User: What surface does this antibody Fv cover on its target, a bacterial polymer-forming cytoskeletal protein?

Target: MDEFTHIINGMDIEGVLNGGDLPVLVDGRFTGEIHAEKVTLGEHGMFVGKLFASSVEISGHFNGELVCDSLNVGSTGKIEGSVKADTLSIDLGAEVMGSIGRCS

Starting design: VH: EVQLVESGGGLVQPGGSLRLSCATSGFTISDYEMSWVRQPPGKALEWLGFISSTAKGGTTEYSASVKGRFSISRDNSQSILYLQMNTLRAEDSATYYCARYIGYIKTFGYWGQGTSVTVSS VL: DIVMTQSPSSLAVSAGEKVTMSCKSSQSLFDSFIELIYLAWYQQKPGQSPKLLIYWASTRKSGVPDRFTGSGSGTDFTLTINGVQAEDLAVYYCKQYLSPDTFGGGTKLELK

Advisor: It covers strands bearing target His35, Phe52 and Lys84, and loops bearing the acidic Asp21, Glu37, Asp69 and Asp86. Numbering is sequential along each chain. All structures and binding effects here are computed, not measured.

User: The first trial changes heavy-chain Tyr32 to Phe and Arg100 to Asp, and light-chain Ile34 to Val and Thr59 to Asn. What happens?

Advisor: This is a much poorer predicted binder than the starting template, with no reliable placement. Arg100 in CDR-H3 forms salt bridges with target Asp21 and Glu37, which Asp would probably repel, though the mutations are not tested separately.

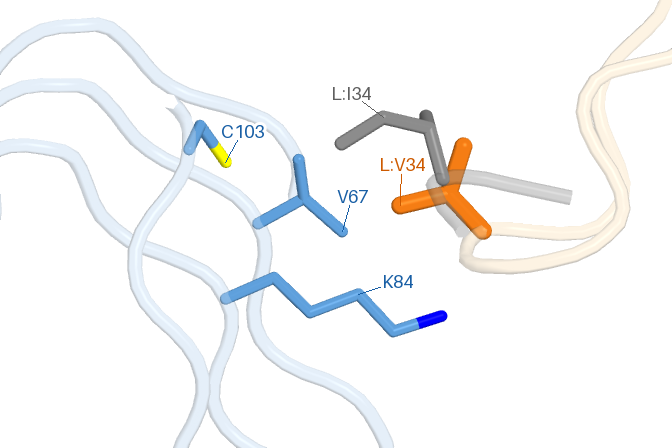
Light-chain Ile34 to Val, overlaid on the template's pose near target Val67, Lys84 and Cys103, with the old side chain gray, the new orange and target residues blue. In every panel, a dashed line is a polar contact in that particular model; the text goes by what most predictions agree on, which may be fewer bonds.

User: What about heavy-chain Tyr104 to Ala and Lys106 to Ala, with light-chain Glu35 to Asp?

Advisor: Expect a far weaker binder, with an uncertain pose. In CDR-H3, Tyr104 lies against target Gly20, His35, Ala36, Glu37 and Ala53, while Lys106 pairs with target Asp69. Alanine supplies neither ring nor charge.

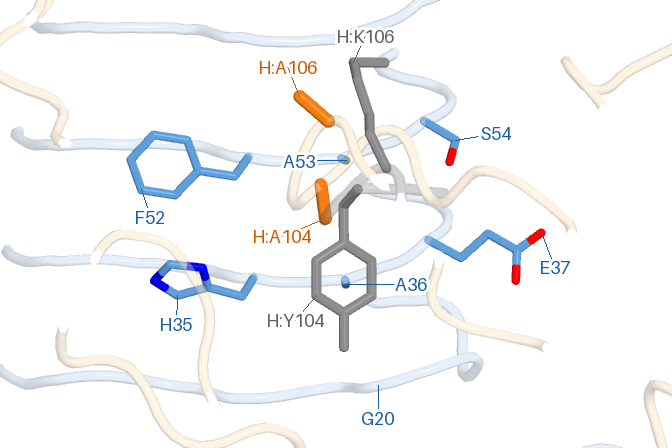
Heavy-chain Tyr104 to Ala and Lys106 to Ala, with target His35, Glu37 and Phe52.

User: And heavy-chain Ile102 to Phe, Tyr104 to Val and Tyr110 to Trp, with light-chain Ser62 to Tyr?

Advisor: The variant is a much poorer predicted binder and cannot be placed confidently. Val probably covers too little of Tyr104's patch, and the other mutations add bulk at the interface's edge.

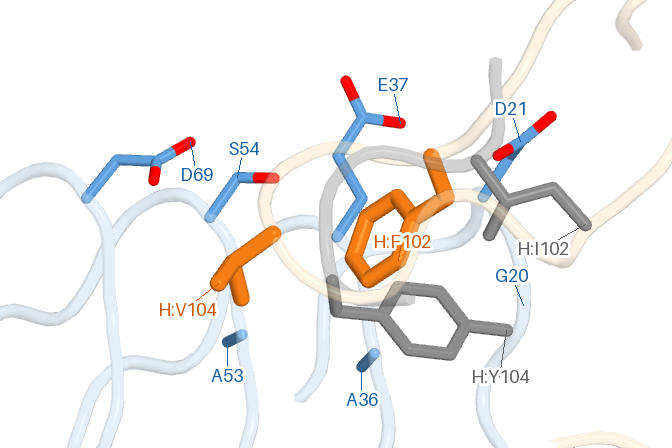
Heavy-chain Tyr104 to Val and Ile102 to Phe, near target Asp21, Glu37 and Ala53.

User: Take heavy-chain Thr54 to Glu and Ile102 to Val, with light-chain Thr59 to Asn and Asp101 to His.

Advisor: That is expected to be a weaker binder. The mutated residues at most graze the target, but heavy-chain Arg100 loses its salt bridge to target Glu37, a plausible cost. Heavy-chain Tyr104 shifts its backbone hydrogen bond from target Ser54 to Glu37.

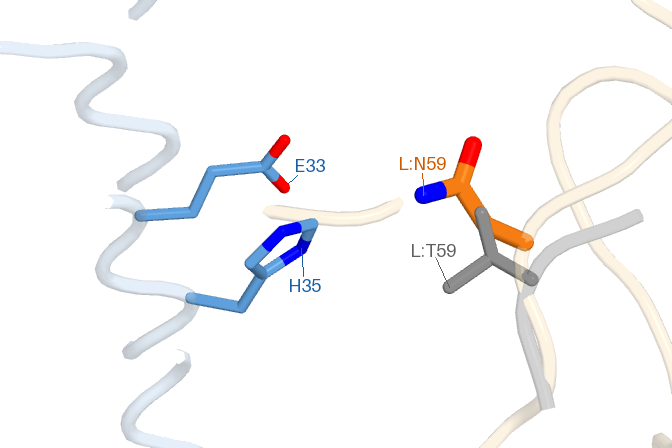
Light-chain Thr59 to Asn, beside target Glu33 and His35.

User: How about light-chain Phe33 to His, Ile34 to Val and Tyr55 to Met?

Advisor: A much weaker binder is expected, and no dependable pose emerges. In the template, Phe33 and Ile34 of CDR-L1 rest against target Lys84, and framework Tyr55 packs against and hydrogen-bonds to target His35. Met lacks both ring and hydroxyl, which may contribute.

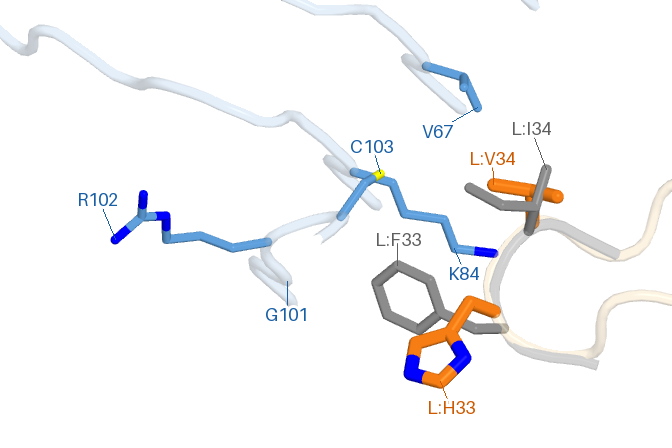
Light-chain Phe33 to His and Ile34 to Val, overlaid on the template's pose near target Lys84 and Cys103.

User: Consider heavy-chain Ile102 to Leu and Tyr104 to Leu, with light-chain Phe33 to Leu and Ser62 to Gly.

Advisor: This makes a far poorer predicted binder, its placement unresolved. Leucine is hydrophobic but may not mimic Tyr104's flat ring. The mutations also remove Phe33's ring and the Ser62 side chain that meets target Asn18.

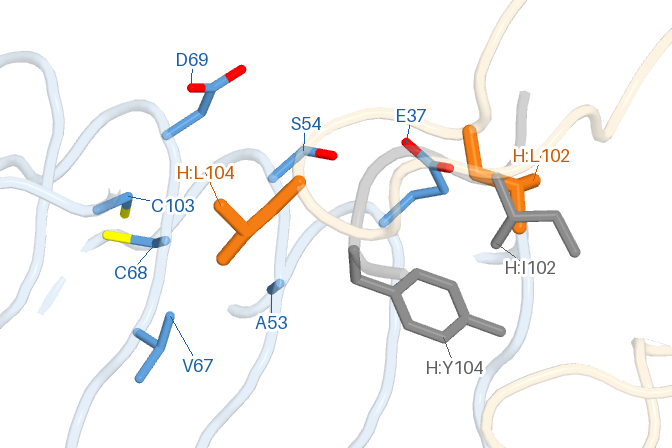
Heavy-chain Tyr104 to Leu and Ile102 to Leu, near target Glu37, Ala53 and Ser54.

User: What comes of light-chain Phe33 to Ile, Ile34 to Val and Tyr97 to Phe?

Advisor: It is a better predicted binder and becomes the template. Ile33 keeps Phe33's contact with target Cys103 but gives up Lys84, Gly101 and Arg102. Val34 moves from target Lys84 to Val67 and Cys103, while position 97 stays off the interface. The smaller branched pair may suit this nonpolar patch, though no single mutation can be credited.

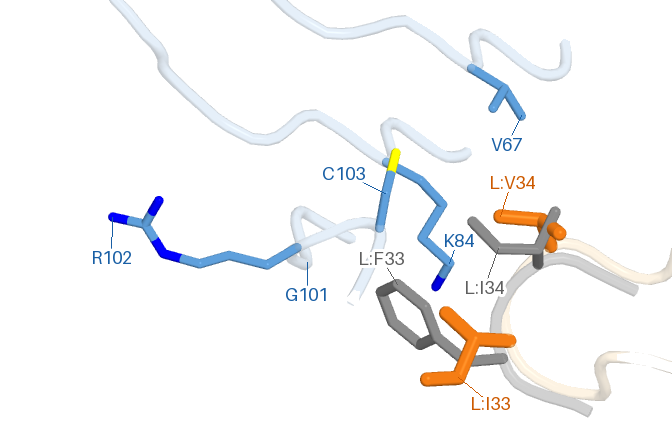
Light-chain Phe33 to Ile and Ile34 to Val, with target Val67, Lys84 and Cys103.

User: And heavy-chain Tyr101 to Glu, with light-chain Thr59 to Asn and Ser99 to Asn?

Advisor: The result is a poorer predicted binder. Among these positions only 59 brushes the target, at His35, before and after. Light-chain Ser62 loses its packing against target Asn18, but the contacts offer no clear explanation.

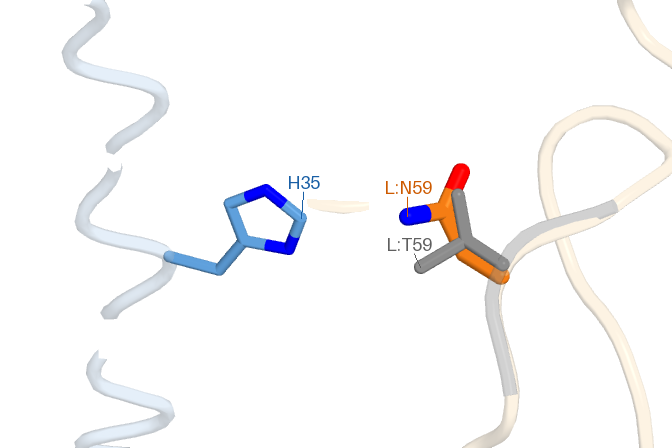
Light-chain Thr59 to Asn, beside target His35.

User: What about heavy-chain Glu33 to Gln, Ser52 to Arg and Ser53 to Asn, with light-chain Thr59 to Asn?

Advisor: This is expected to be a stronger binder, so all are carried into the template. Contacts don't explain it: the heavy-chain positions make none steadily, Asn59 still grazes target His35, and light-chain Ser62 loosens from target Asn18. Added positive charge may suit the acidic surface.

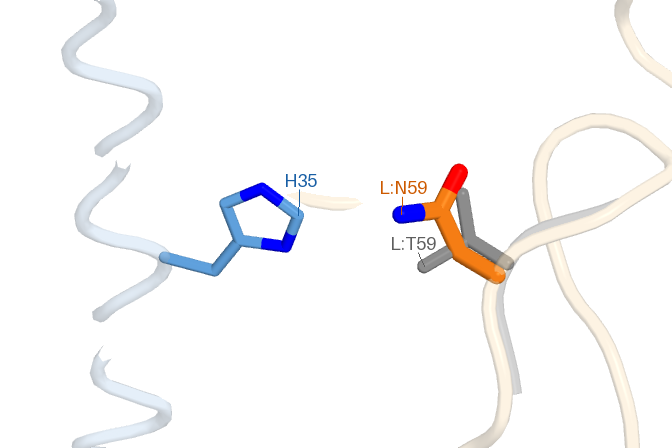
Light-chain Thr59 to Asn, with target His35.

User: Suppose heavy-chain Tyr110 goes to Asn, and light-chain Leu36 to Tyr and Tyr55 to Leu.

Advisor: That gives a much poorer predicted binder without a trustworthy pose. Leu36 sits against target Phe52, where Tyr may be too bulky, and Leu55 cannot supply the hydrogen bond to target His35.

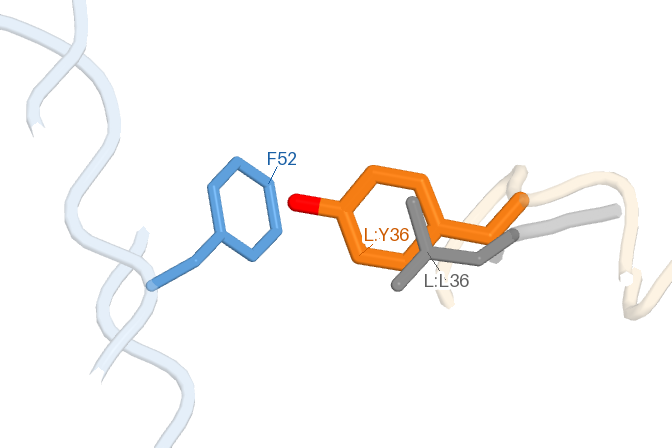
Light-chain Leu36 to Tyr, overlaid on the template's pose beside target Phe52.

User: And heavy-chain Tyr32 to Ser and Tyr104 to Phe, with light-chain Tyr55 to Asn?

Advisor: It is expected to be a far weaker binder, and its position is uncertain. Phe104 keeps a ring, so losing Tyr55's ring against target His35, or Tyr32's near target Asp21 and Glu37, could be responsible.

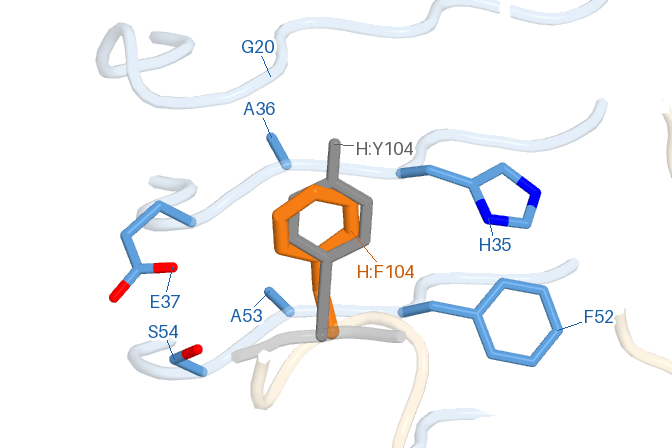
Heavy-chain Tyr104 to Phe, near target His35, Glu37 and Ala53.

User: How do heavy-chain Ile102 to Val, Gly103 to Tyr and Tyr110 to Phe fare, with light-chain Asn59 to Ser?

Advisor: They yield a much poorer predicted binder with no convincing pose. Gly103's backbone hydrogen-bonds to target Glu37, a close approach that a large side chain could disturb. The other positions make only glancing contact in the template.

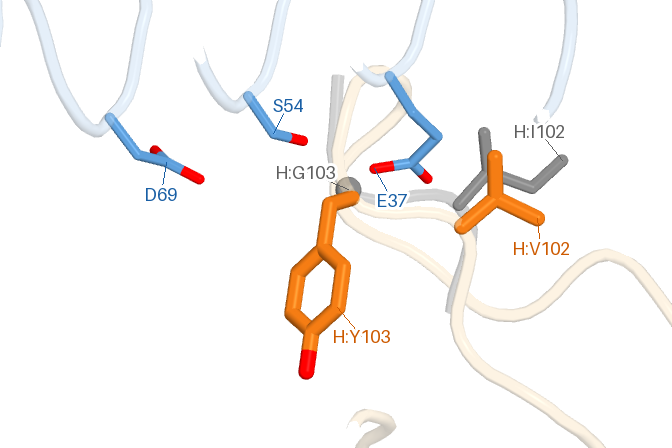
Heavy-chain Gly103 to Tyr and Ile102 to Val, near target Glu37, Ser54 and Asp69.

User: Take heavy-chain Tyr32 to Ser, Lys56 to Arg, Ile102 to Val and Tyr104 to Trp.

Advisor: Expect a much weaker binder that cannot be positioned reliably. Lys56 in CDR-H2 bridges target Asp69 and Asp86. Arg keeps the charge and Trp the aromatic character, so their larger shapes may be at fault, as may the lost Tyr32 ring.

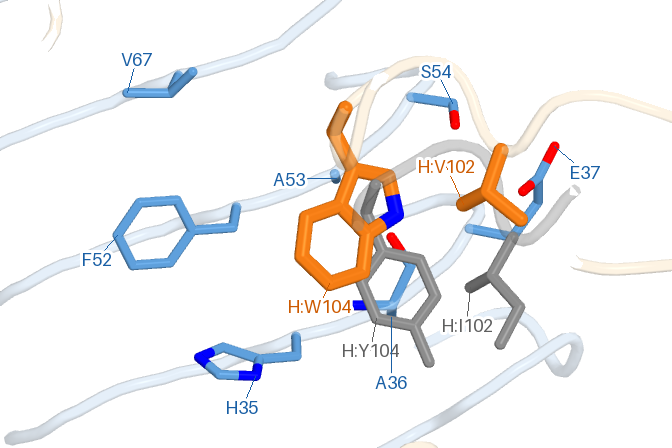
Heavy-chain Tyr104 to Trp and Ile102 to Val, near target His35, Glu37 and Phe52.

User: What about heavy-chain Tyr32 to His, Arg100 to Ile and Tyr104 to Met, with light-chain Leu36 to Met?

Advisor: This is a far poorer predicted binder, again lacking a clear pose. Ile cannot form Arg100's salt bridges, and flexible methionines may pack less well than Tyr104 near target Ala53 and Leu36 against target Phe52.

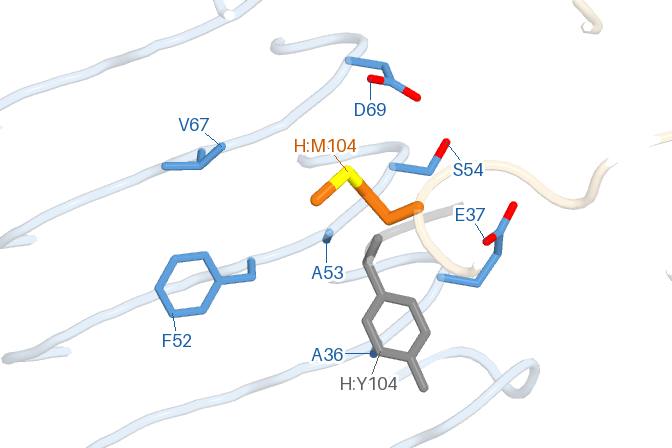
Heavy-chain Tyr104 to Met, near target Glu37, Phe52 and Ala53.

User: And heavy-chain Tyr32 to Phe and Tyr110 to Phe, with light-chain Tyr55 to Phe and Ser62 to Gly?

Advisor: A weaker binder is expected. Phe32 gains packing against target Glu37, but Phe55 meets target His35 without a hydrogen bond, light-chain Trp56 loses its contact there, and Gly62 leaves target Asn18. This suggests that Tyr55's hydroxyl helps.

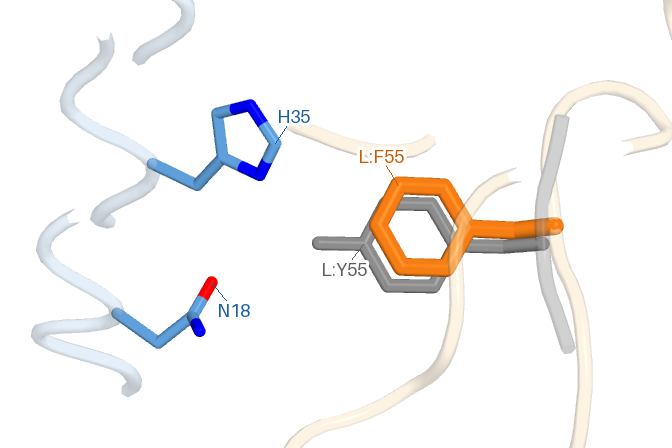
Light-chain Tyr55 to Phe, with target Asn18 and His35.

User: What of heavy-chain Tyr104 to Trp, with light-chain Asn59 to Arg and Ser62 to Arg?

Advisor: It is a much poorer predicted binder. Arg59 gains a salt bridge to target Glu33, and Trp104 trades target Gly20 for Phe52. However, light-chain Tyr55 loses target His35 and heavy-chain Arg100 loses target Glu37, which probably outweighs the gains.

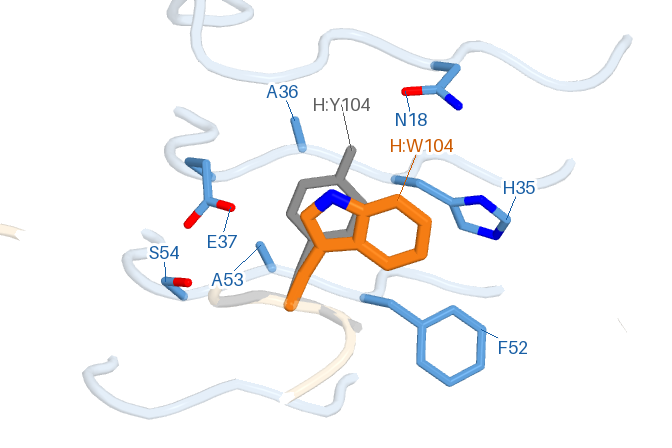
Heavy-chain Tyr104 to Trp, near target His35, Glu37 and Phe52.

User: Which design is best overall?

Advisor: The template carrying heavy-chain Gln33, Arg52 and Asn53 with light-chain Ile33, Val34, Asn59 and Phe97. It is a far better predicted binder than the start, with a confidently modelled interface.

Final design: VH: EVQLVESGGGLVQPGGSLRLSCATSGFTISDYQMSWVRQPPGKALEWLGFIRNTAKGGTTEYSASVKGRFSISRDNSQSILYLQMNTLRAEDSATYYCARYIGYIKTFGYWGQGTSVTVSS VL: DIVMTQSPSSLAVSAGEKVTMSCKSSQSLFDSIVELIYLAWYQQKPGQSPKLLIYWASNRKSGVPDRFTGSGSGTDFTLTINGVQAEDLAVYYCKQFLSPDTFGGGTKLELK

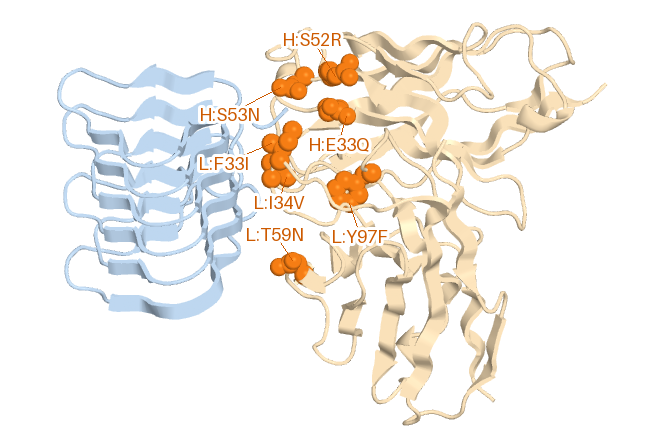
The final complex, with the target pale blue, the binder pale orange and side chains that differ from the start as orange spheres.

User: What does this target want from a binder?

Advisor: The predictions favor positive heavy-chain residues facing the target's acids: Lys56 at Asp69 and Asp86, Arg100 at Asp21 and Glu37, and Lys106 at Asp69. They favor heavy-chain Gly103 and Tyr104, whose backbones bond to target Glu37 and Ser54, with the tyrosine ring covering the neighboring strands.

They also favor light-chain Tyr55, with its hydroxyl, at target His35, Leu36 and Trp56 against target Phe52, and compact, branched Ile33 and Val34 at the target's Val67 and Cys103 patch.

Although mutations always come in groups, the predictions argue against removing those positive charges, enlarging heavy-chain Gly103, or replacing heavy-chain Tyr104 or light-chain Tyr55, even with another aromatic residue.